Designing a minibinder against a MIP18 family-like protein

A glutamate in a loop of our target meets two of the binder's helices at once, a negative charge in a site rich in prolines and other nonpolar residues. The target is a MIP18 family-like domain-containing protein from Candidatus Magasanikbacteria, and the binder is an 84-residue minibinder. All structures and outcomes here are computed, so treat them as plausible predictions that no experiment has checked.

Target sequence: MIARDTIIAEFKTIFDPEINLDIWTMGLIYEINIKNENEIHILMTYTTPMCPFGAQIKQQVAEKLTDLNFKKIDIEITFNPPWKPSDDLRIMLGI

Starting binder: MSRREQIRDIREMLEIHRRVFSEMREKFIEAVENGDYEDFFDFLGDGDPDFDDPSNAVIYYAGFSEQLRIIIRILLRRLKRLEN

This is the structural model for those sequences.
């Protein structure tokens, strides 16, 4: 079974081009649900529903999980709750 | 990527987000005026079941407006650093 931390490490290599920061540090990943050795569900979000890079980011998530040998990959996008940068992230970005 | 190319990309992203913000505002105003939130919800996420309750429309508009302002602010800061 692939470890959760291995999956997180892959997400840290996927960058949002608007913020120029990886999607894990941004807090875009809400849940990582490993169902079994072949099946995974990801609950994630975008900075907004109208994010022009959403499809590209979702595709990169799927590609990383495929590289980890998951055969059934379910990536669910939600805005409940909407994304909000953490206080630490606001300090890091100077906002 | 060269500095000039980075500046061009950031300006394109700014234009996109400013247009998205303007269109969201327009659709929200129309929804309030007409009492019909279908076009506003379709703009937020076509067919997404999260966007189906008009009582939440003000909350979504306010929240996504703040997120768009944050993204634009970040892009402007990146641009300023590259141009100076």
């Amino acid at each position: 079974m692939i470890a959760r931390d291995t999956i997180i490490a892959e997400f840290k290599t996927i960058f949002d081009p608007e913020i120029n920061l990886d999607i894990w540090t941004m807090g875009l990943i809400y849940e990582i649900n490993i169902k079994n050795e072949n099946e995974i569900h990801i609950l994630m979000t975008y900075t907004t529903p109208m994010c022009p890079f959403g499809a590209q980011i979702k595709q990169q998530v799927a590609e990383k999980l495929t590289d980890l040998n998951f055969k059934k990959i379910d990536i669910e996008i939600t805005f409940n709750p909407p994304w909000k940068p953490s206080d630490d992230l606001r300090i890091m970005l100077g906002i | 990527m060269s500095r000039r190319e980075q500046i061009r990309d950031i300006r394109e992203m700014l234009e996109i987000h400013r247009r998205v913000f303007s269109e969201m505002r327009e659709k929200f105003i129309e929804a309030v005026e007409n009492g019909d939130y279908e076009d506003f919800f379709d703009f937020l996420g076509d067919g997404d079941p999260d966007f189906d309750d008009p009582s939440n429309a003000v909350i979504y508009y306010a929240g996504f407006s703040e997120q768009l302002r944050i993204i634009i602010r970040i892009l402007l800061r990146r641009l300023k650093r590259l141009e100076n």

That glutamate is Glu18. From the binder's first helix, Met13 rests against it and His17 hydrogen-bonds to it. From the third, Ile71 and Leu75 lie against it, while Arg78 bonds to its backbone. Elsewhere on the third helix, Phe64 sits among target Pro49, Phe79 and Pro82. Each design makes substitutions in the best binder so far, which we call the template.

1. We change isoleucine 16 to aspartate and aspartate 50 to phenylalanine, and predicted affinity stays about level. In the first helix, position 16 loses its contact with target Pro52, while the new ring, in a loop, settles against target Phe79 and Asn80. A loss and a gain may cancel. The starting binder remains the template.

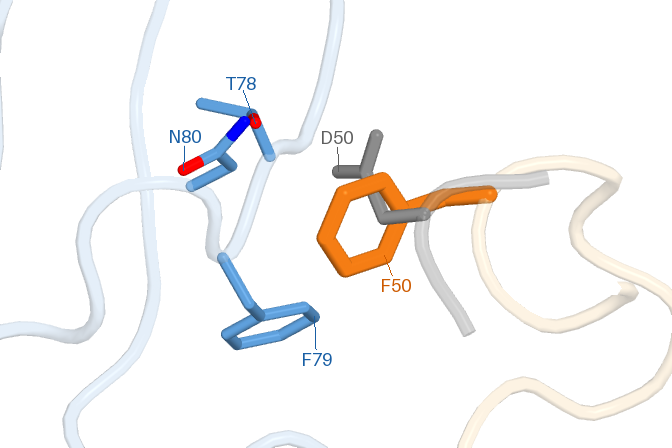
Aspartate 50 to phenylalanine beside target Thr78, Phe79 and Asn80, with the old side chain gray, the new one orange and the target blue. In every panel, a dashed line is a polar contact in that particular model; the description keeps to bonds found in a majority of the models.

2. Changing isoleucine 16 to methionine and isoleucine 74 to valine is predicted to boost binding. Methionine keeps the contact with target Pro52. Valine, in the third helix, retains target Ile19 and Leu93 but gives up Ile95, which binder Ile70 picks up. Binder Glu66 also gains a salt bridge to target Arg90. We cannot credit either substitution alone, and both enter the template.

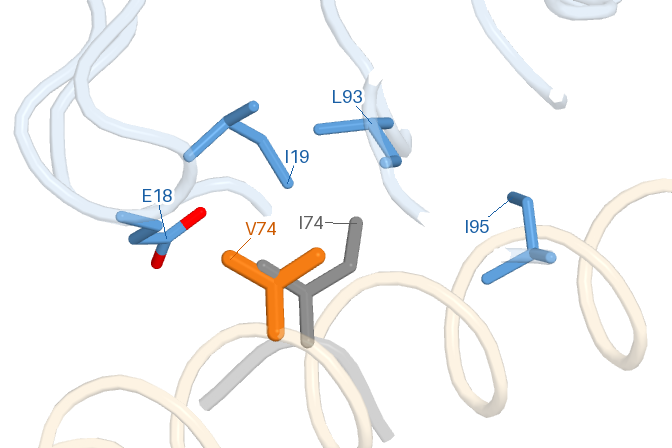
Isoleucine 74 to valine, with target Glu18, Ile19, Leu93 and Ile95.

3. With arginine 78 to histidine, predicted affinity decreases. Arginine reaches from the third helix to hydrogen-bond with the backbone of target Pro17 and Glu18. Histidine only grazes that loop, probably because it is too short, and binder Leu75 also loses touch with target Glu18. We keep arginine.

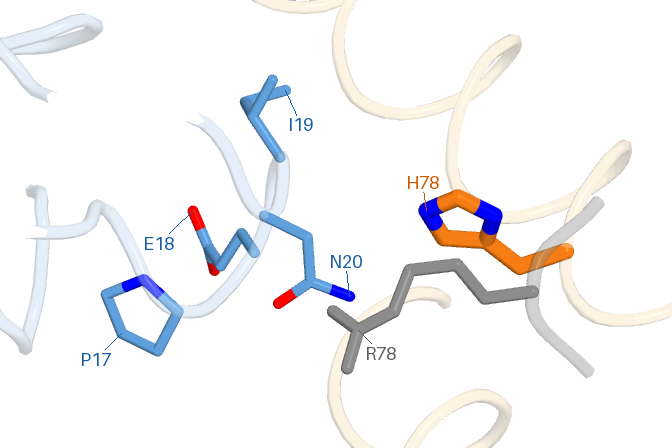
Arginine 78 to histidine beside the target loop from Pro17 to Asn20.

4. Next come leucine 68 to glutamine and arginine 77 to lysine, a pair predicted to diminish binding. Both sit in the third helix. Leucine rests on target Thr48, which the polar glutamine hardly meets. Lysine trades arginine's backbone bond at target Leu93 for one at Gly94, and binder Asp50 loses its bonds to target Thr78 and Phe79. Either substitution could be responsible, and neither is kept.

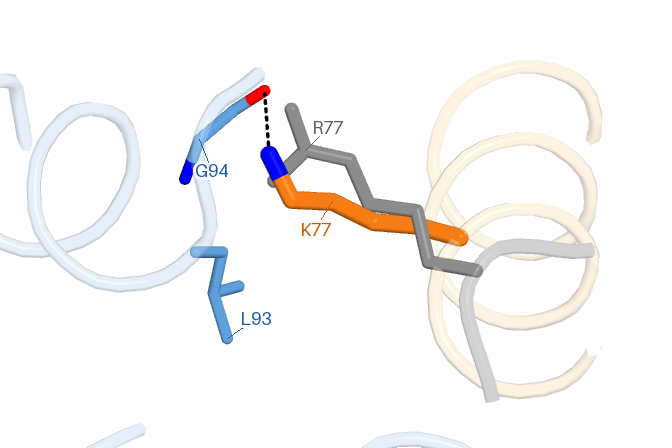
Arginine 77 to lysine, with target Leu93 and Gly94.

5. When we change leucine 75 to valine, predicted affinity decreases. Leucine lies against target Glu18, whereas the shorter valine scarcely reaches it, and binder Asp50 loses its backbone bond to target Phe79. Even a glutamate offers nonpolar carbons to cover, so lost packing is a plausible cause, as is valine's lower preference for helices. Leucine stays.

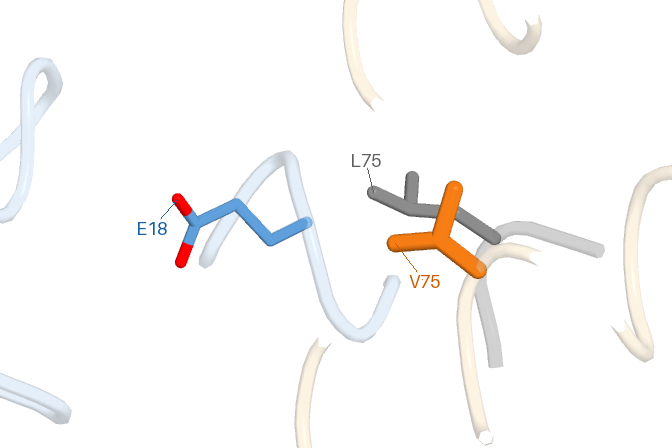
Leucine 75 to valine next to target Glu18.

6. Phenylalanine 51 to histidine, together with arginine 78 to tyrosine, is predicted to diminish binding sharply. In the template, the loop phenylalanine leans on target Pro49 and Phe79, and the arginine bonds to the backbone of target Pro17 and Glu18. This design cannot be placed reliably on the target, so we can only suspect that those contacts suffer. The template stands.

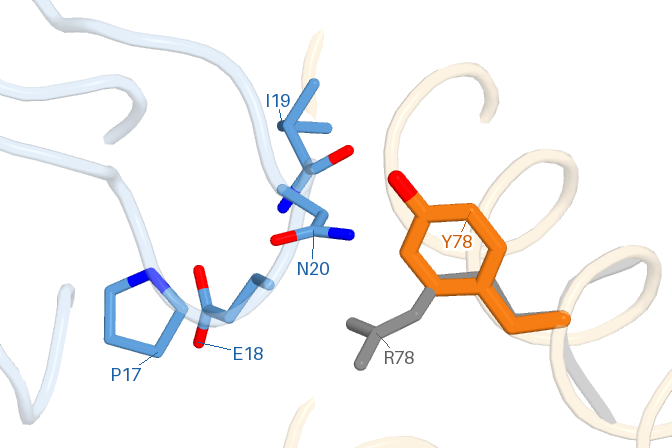
Arginine 78 to tyrosine, with the variant overlaid on the template's pose near target Pro17, Glu18, Ile19 and Asn20.

7. Now we take phenylalanine 51 to methionine, and predicted affinity decreases. Where the ring meets target Pro49 and Phe79, methionine finds no lasting contact. Binder Asp50 also loses its hydrogen bonds, and binder Glu66 its salt bridge. A flat, rigid ring probably fits this patch better than a flexible chain, and we retain it.

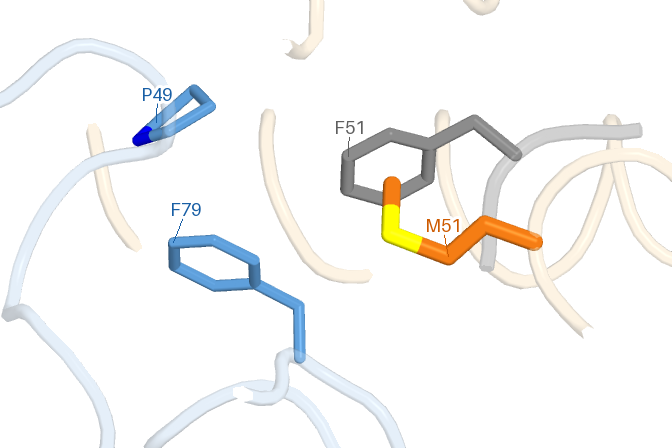
Phenylalanine 51 to methionine, with target Pro49 and Phe79.

8. For isoleucine 70 to aspartate, predicted affinity decreases steeply. Isoleucine extends from the third helix onto target Pro85 and Ile95. No trustworthy arrangement emerges for the new design, but burying a charge against these nonpolar residues would likely be costly. Isoleucine remains.

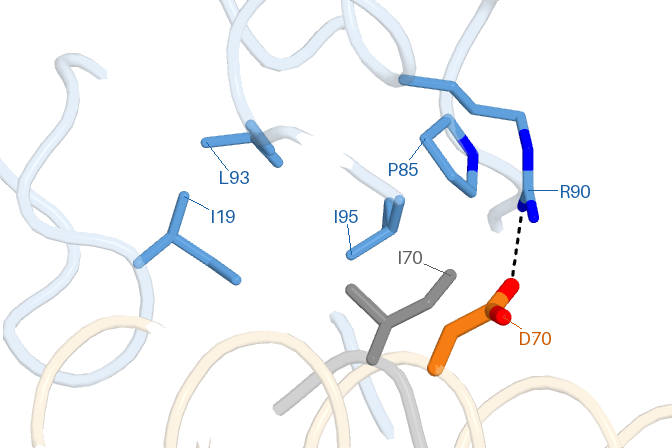
Isoleucine 70 to aspartate among target Ile19, Pro85, Arg90, Leu93 and Ile95.

9. Combining aspartate 50 to leucine with leucine 75 to histidine is predicted to diminish binding. Position 50 gives up hydrogen bonds to target Thr78 and Phe79 and gains nothing stable. Histidine keeps the contact with target Glu18 and adds a hydrogen bond, but binder Met13, Phe64 and Glu66 lose contacts. These losses may outweigh the new bond, and we adopt neither substitution.

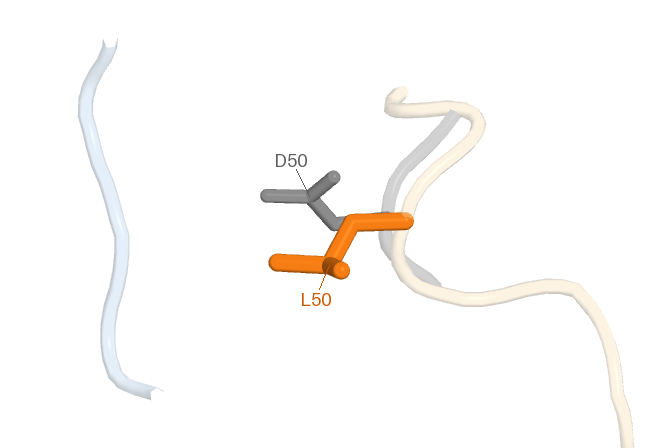
Aspartate 50 to leucine, with the template overlaid on the new pose and no target residue near enough to draw.

10. Changing glutamine 67 to asparagine is predicted to boost binding greatly. From the third helix, glutamine touches target Thr47 and Trp83 but bonds only to the backbone of Trp83. Asparagine, one carbon shorter, bonds to both backbones, and binder Ile59 gains a contact with target Pro82. The shorter amide seems well placed to bridge these target loops, with less flexibility to surrender. This design becomes the template.

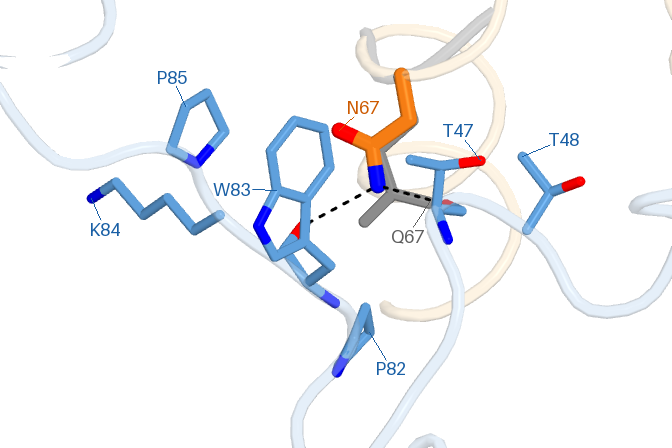
Glutamine 67 to asparagine, with target Thr47, Thr48 and Pro82 through Pro85.

11. Histidine 17 to glutamine and aspartate 50 to threonine leave predicted affinity essentially unchanged. Glutamine reproduces histidine's hydrogen bond and packing with target Glu18. In this template, binder Asp50 only skims the target, as does threonine, so there may be little to lose there. We carry neither forward.

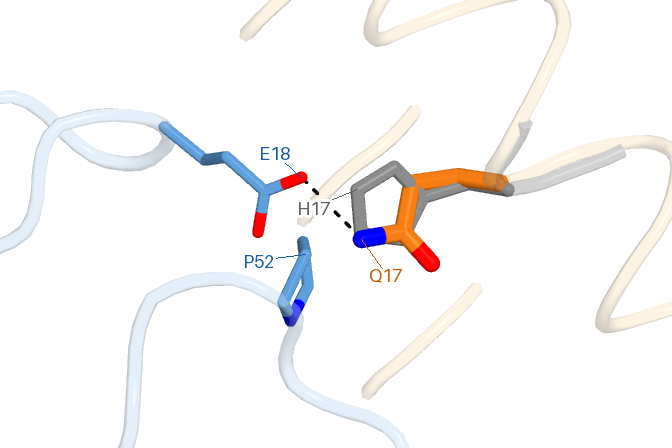
Histidine 17 to glutamine, with target Glu18 and Pro52.

12. With methionine 16 to phenylalanine and glutamate 66 to glutamine, predicted binding holds steady. The ring takes over methionine's contact with target Pro52. The salt bridge to target Arg90 disappears, while binder Asp48 gains bonds to target Thr78 and Phe79. Perhaps the bridge is worth little, or the gains offset it. The template is unchanged.

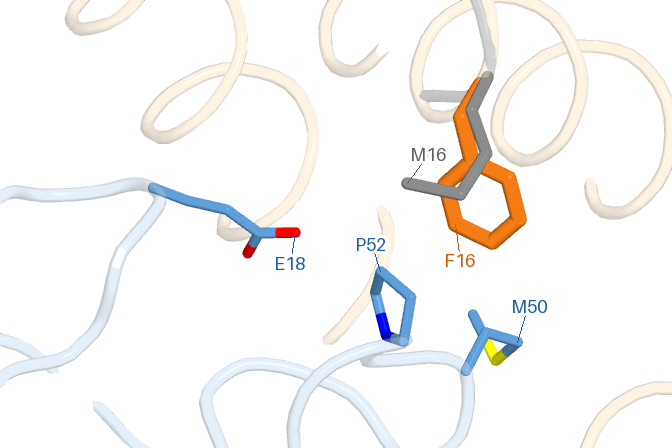
Methionine 16 to phenylalanine near target Glu18, Met50 and Pro52.

13. Isoleucine 70 to phenylalanine makes little difference to predicted affinity. The ring keeps target Pro85 and Ile95 and also reaches Ile19, Trp83, Leu89, Arg90 and Leu93. However, binder Arg73 now lies near target Arg90, and repulsion between them might cancel the benefit of broader packing. We stay with isoleucine.

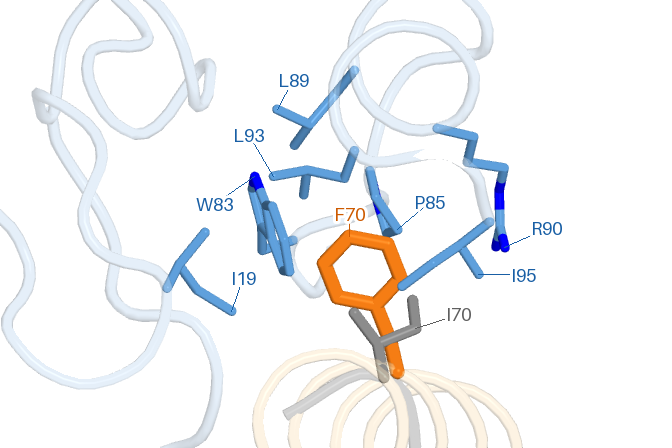
Isoleucine 70 to phenylalanine among target Ile19, Trp83, Pro85, Leu89, Arg90, Leu93 and Ile95.

14. We change isoleucine 71 to valine and valine 74 to arginine, and predicted affinity decreases greatly. Position 71 still touches target Glu18 and adds Thr48, while arginine keeps target Ile19 and bonds to its backbone. Those contacts do not explain the drop. A charge in nonpolar surroundings may contribute, as may contacts lost by binder Phe51, Ile59 and Arg73. Both substitutions are set aside.

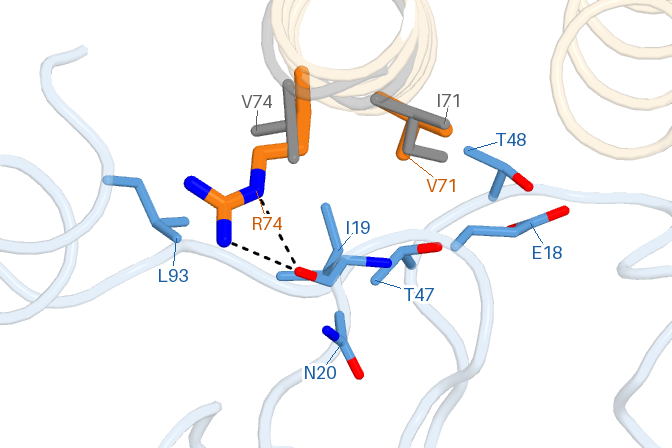
Isoleucine 71 to valine and valine 74 to arginine, near target Glu18, Ile19, Thr48 and Leu93.

15. Tyrosine 60 to phenylalanine is predicted to leave binding much the same. Without its hydroxyl, this third-helix ring loses its hydrogen bond and contact with target Asn80 and rests on Pro82 instead. The exchange appears roughly even, and the template keeps tyrosine.

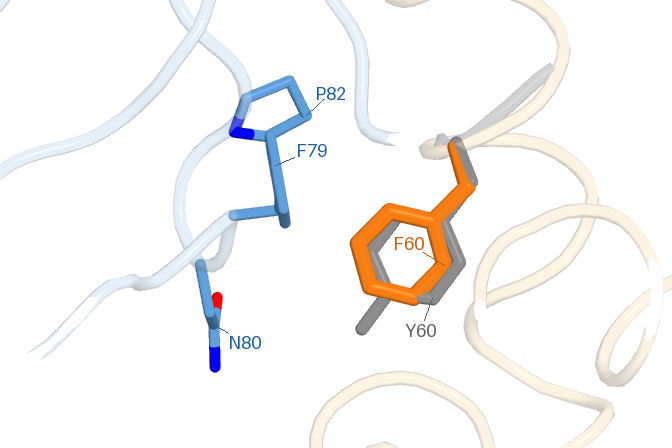
Tyrosine 60 to phenylalanine, with target Phe79, Asn80 and Pro82.

16. Phenylalanine 64 to tryptophan is predicted to diminish binding severely. Both rings touch target Thr48, Pro49, Phe79 and Pro82. With tryptophan, though, binder Phe51 parts from target Pro49 and Phe79, and binder Ile59 from target Pro82. The larger ring probably crowds its neighbors off the surface they share. We keep phenylalanine.

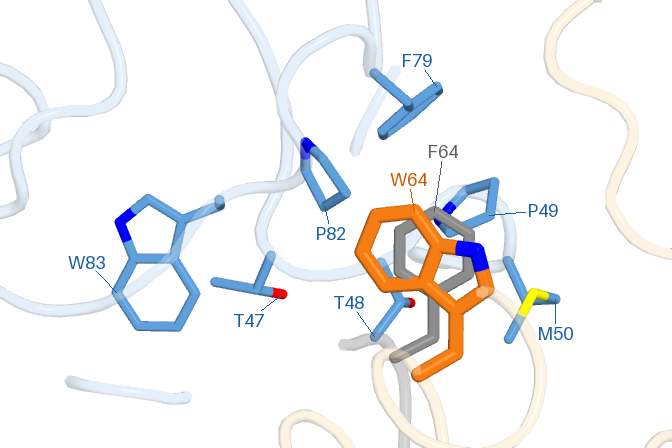
Phenylalanine 64 to tryptophan among target Thr48, Pro49, Phe79 and Pro82.

17. After arginine 73 to leucine and arginine 77 to lysine, predicted affinity is about the same. Leucine preserves this third-helix position's contact with target Ile95, suggesting that the contact needs no charge. Lysine keeps the backbone bond to target Gly94, though not the one to Leu93. Neither enters the template.

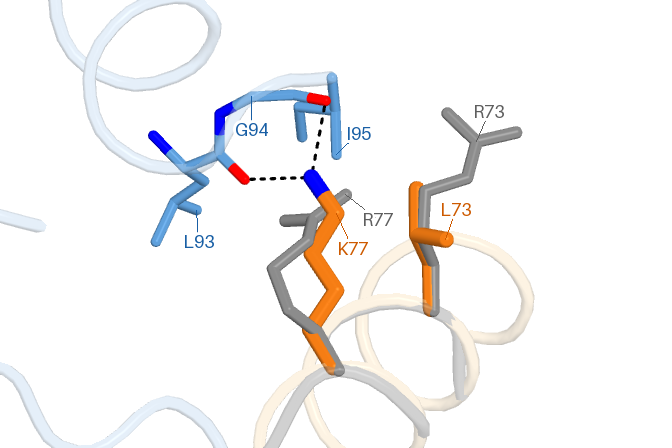
Arginine 73 to leucine and arginine 77 to lysine, beside target Leu93, Gly94 and Ile95.

18. With phenylalanine 64 to methionine, predicted affinity decreases. Methionine meets the same target residues as the ring, although binder Ile59 loses target Pro82 and binder Tyr60 picks it up. The contacts alone explain little, but a flexible chain may fill the space less snugly. Phenylalanine stays.

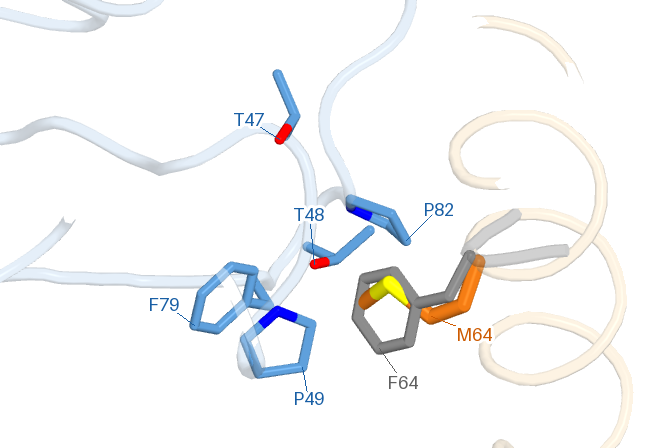
Phenylalanine 64 to methionine, with target Thr47, Thr48, Pro49, Phe79 and Pro82.

The best binder overall is design 10, with a predicted affinity far above that of the start. It carries isoleucine 16 to methionine, isoleucine 74 to valine and glutamine 67 to asparagine, and its interface is modelled with confidence.

Final binder: MSRREQIRDIREMLEMHRRVFSEMREKFIEAVENGDYEDFFDFLGDGDPDFDDPSNAVIYYAGFSENLRIIIRVLLRRLKRLEN

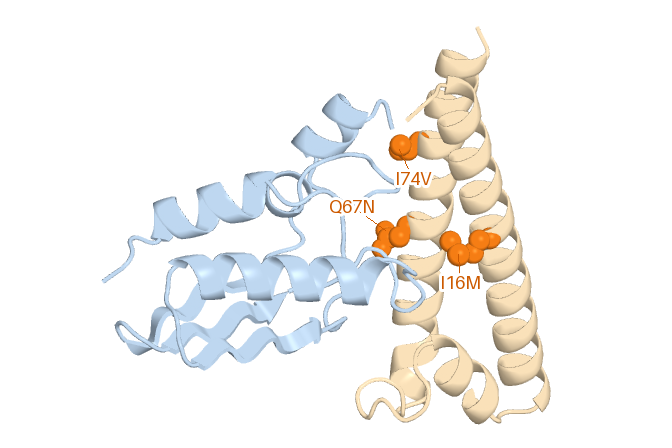
The final complex, with the target pale blue, the binder pale orange and the side chains that differ from the start as orange spheres.

So what does this target want from a binder? The predictions favor polar side chains of the length needed to reach its loop backbones: asparagine at 67 for target Thr47 and Trp83, and arginine at 78 for target Pro17 and Glu18. They favor phenylalanine at both 51 and 64, against target Pro49 and Phe79, and leucine at 75 beside target Glu18. Binder position 70 suits a nonpolar residue, either isoleucine or phenylalanine. Methionine at 16 and valine at 74 are favored as a pair, while binder positions 17, 60, 66 and 73 appear more accommodating.

The predictions argue against aspartate at 70, shorter side chains at 75 or 78, methionine in place of either phenylalanine, and tryptophan at 64. Glutamine at 68, valine at 71 and arginine at 74 are also suspect, though each appears only alongside another substitution. At this site, extra contacts do not reliably raise predicted affinity, and the favored side chains are those that fit while leaving their neighbors in place.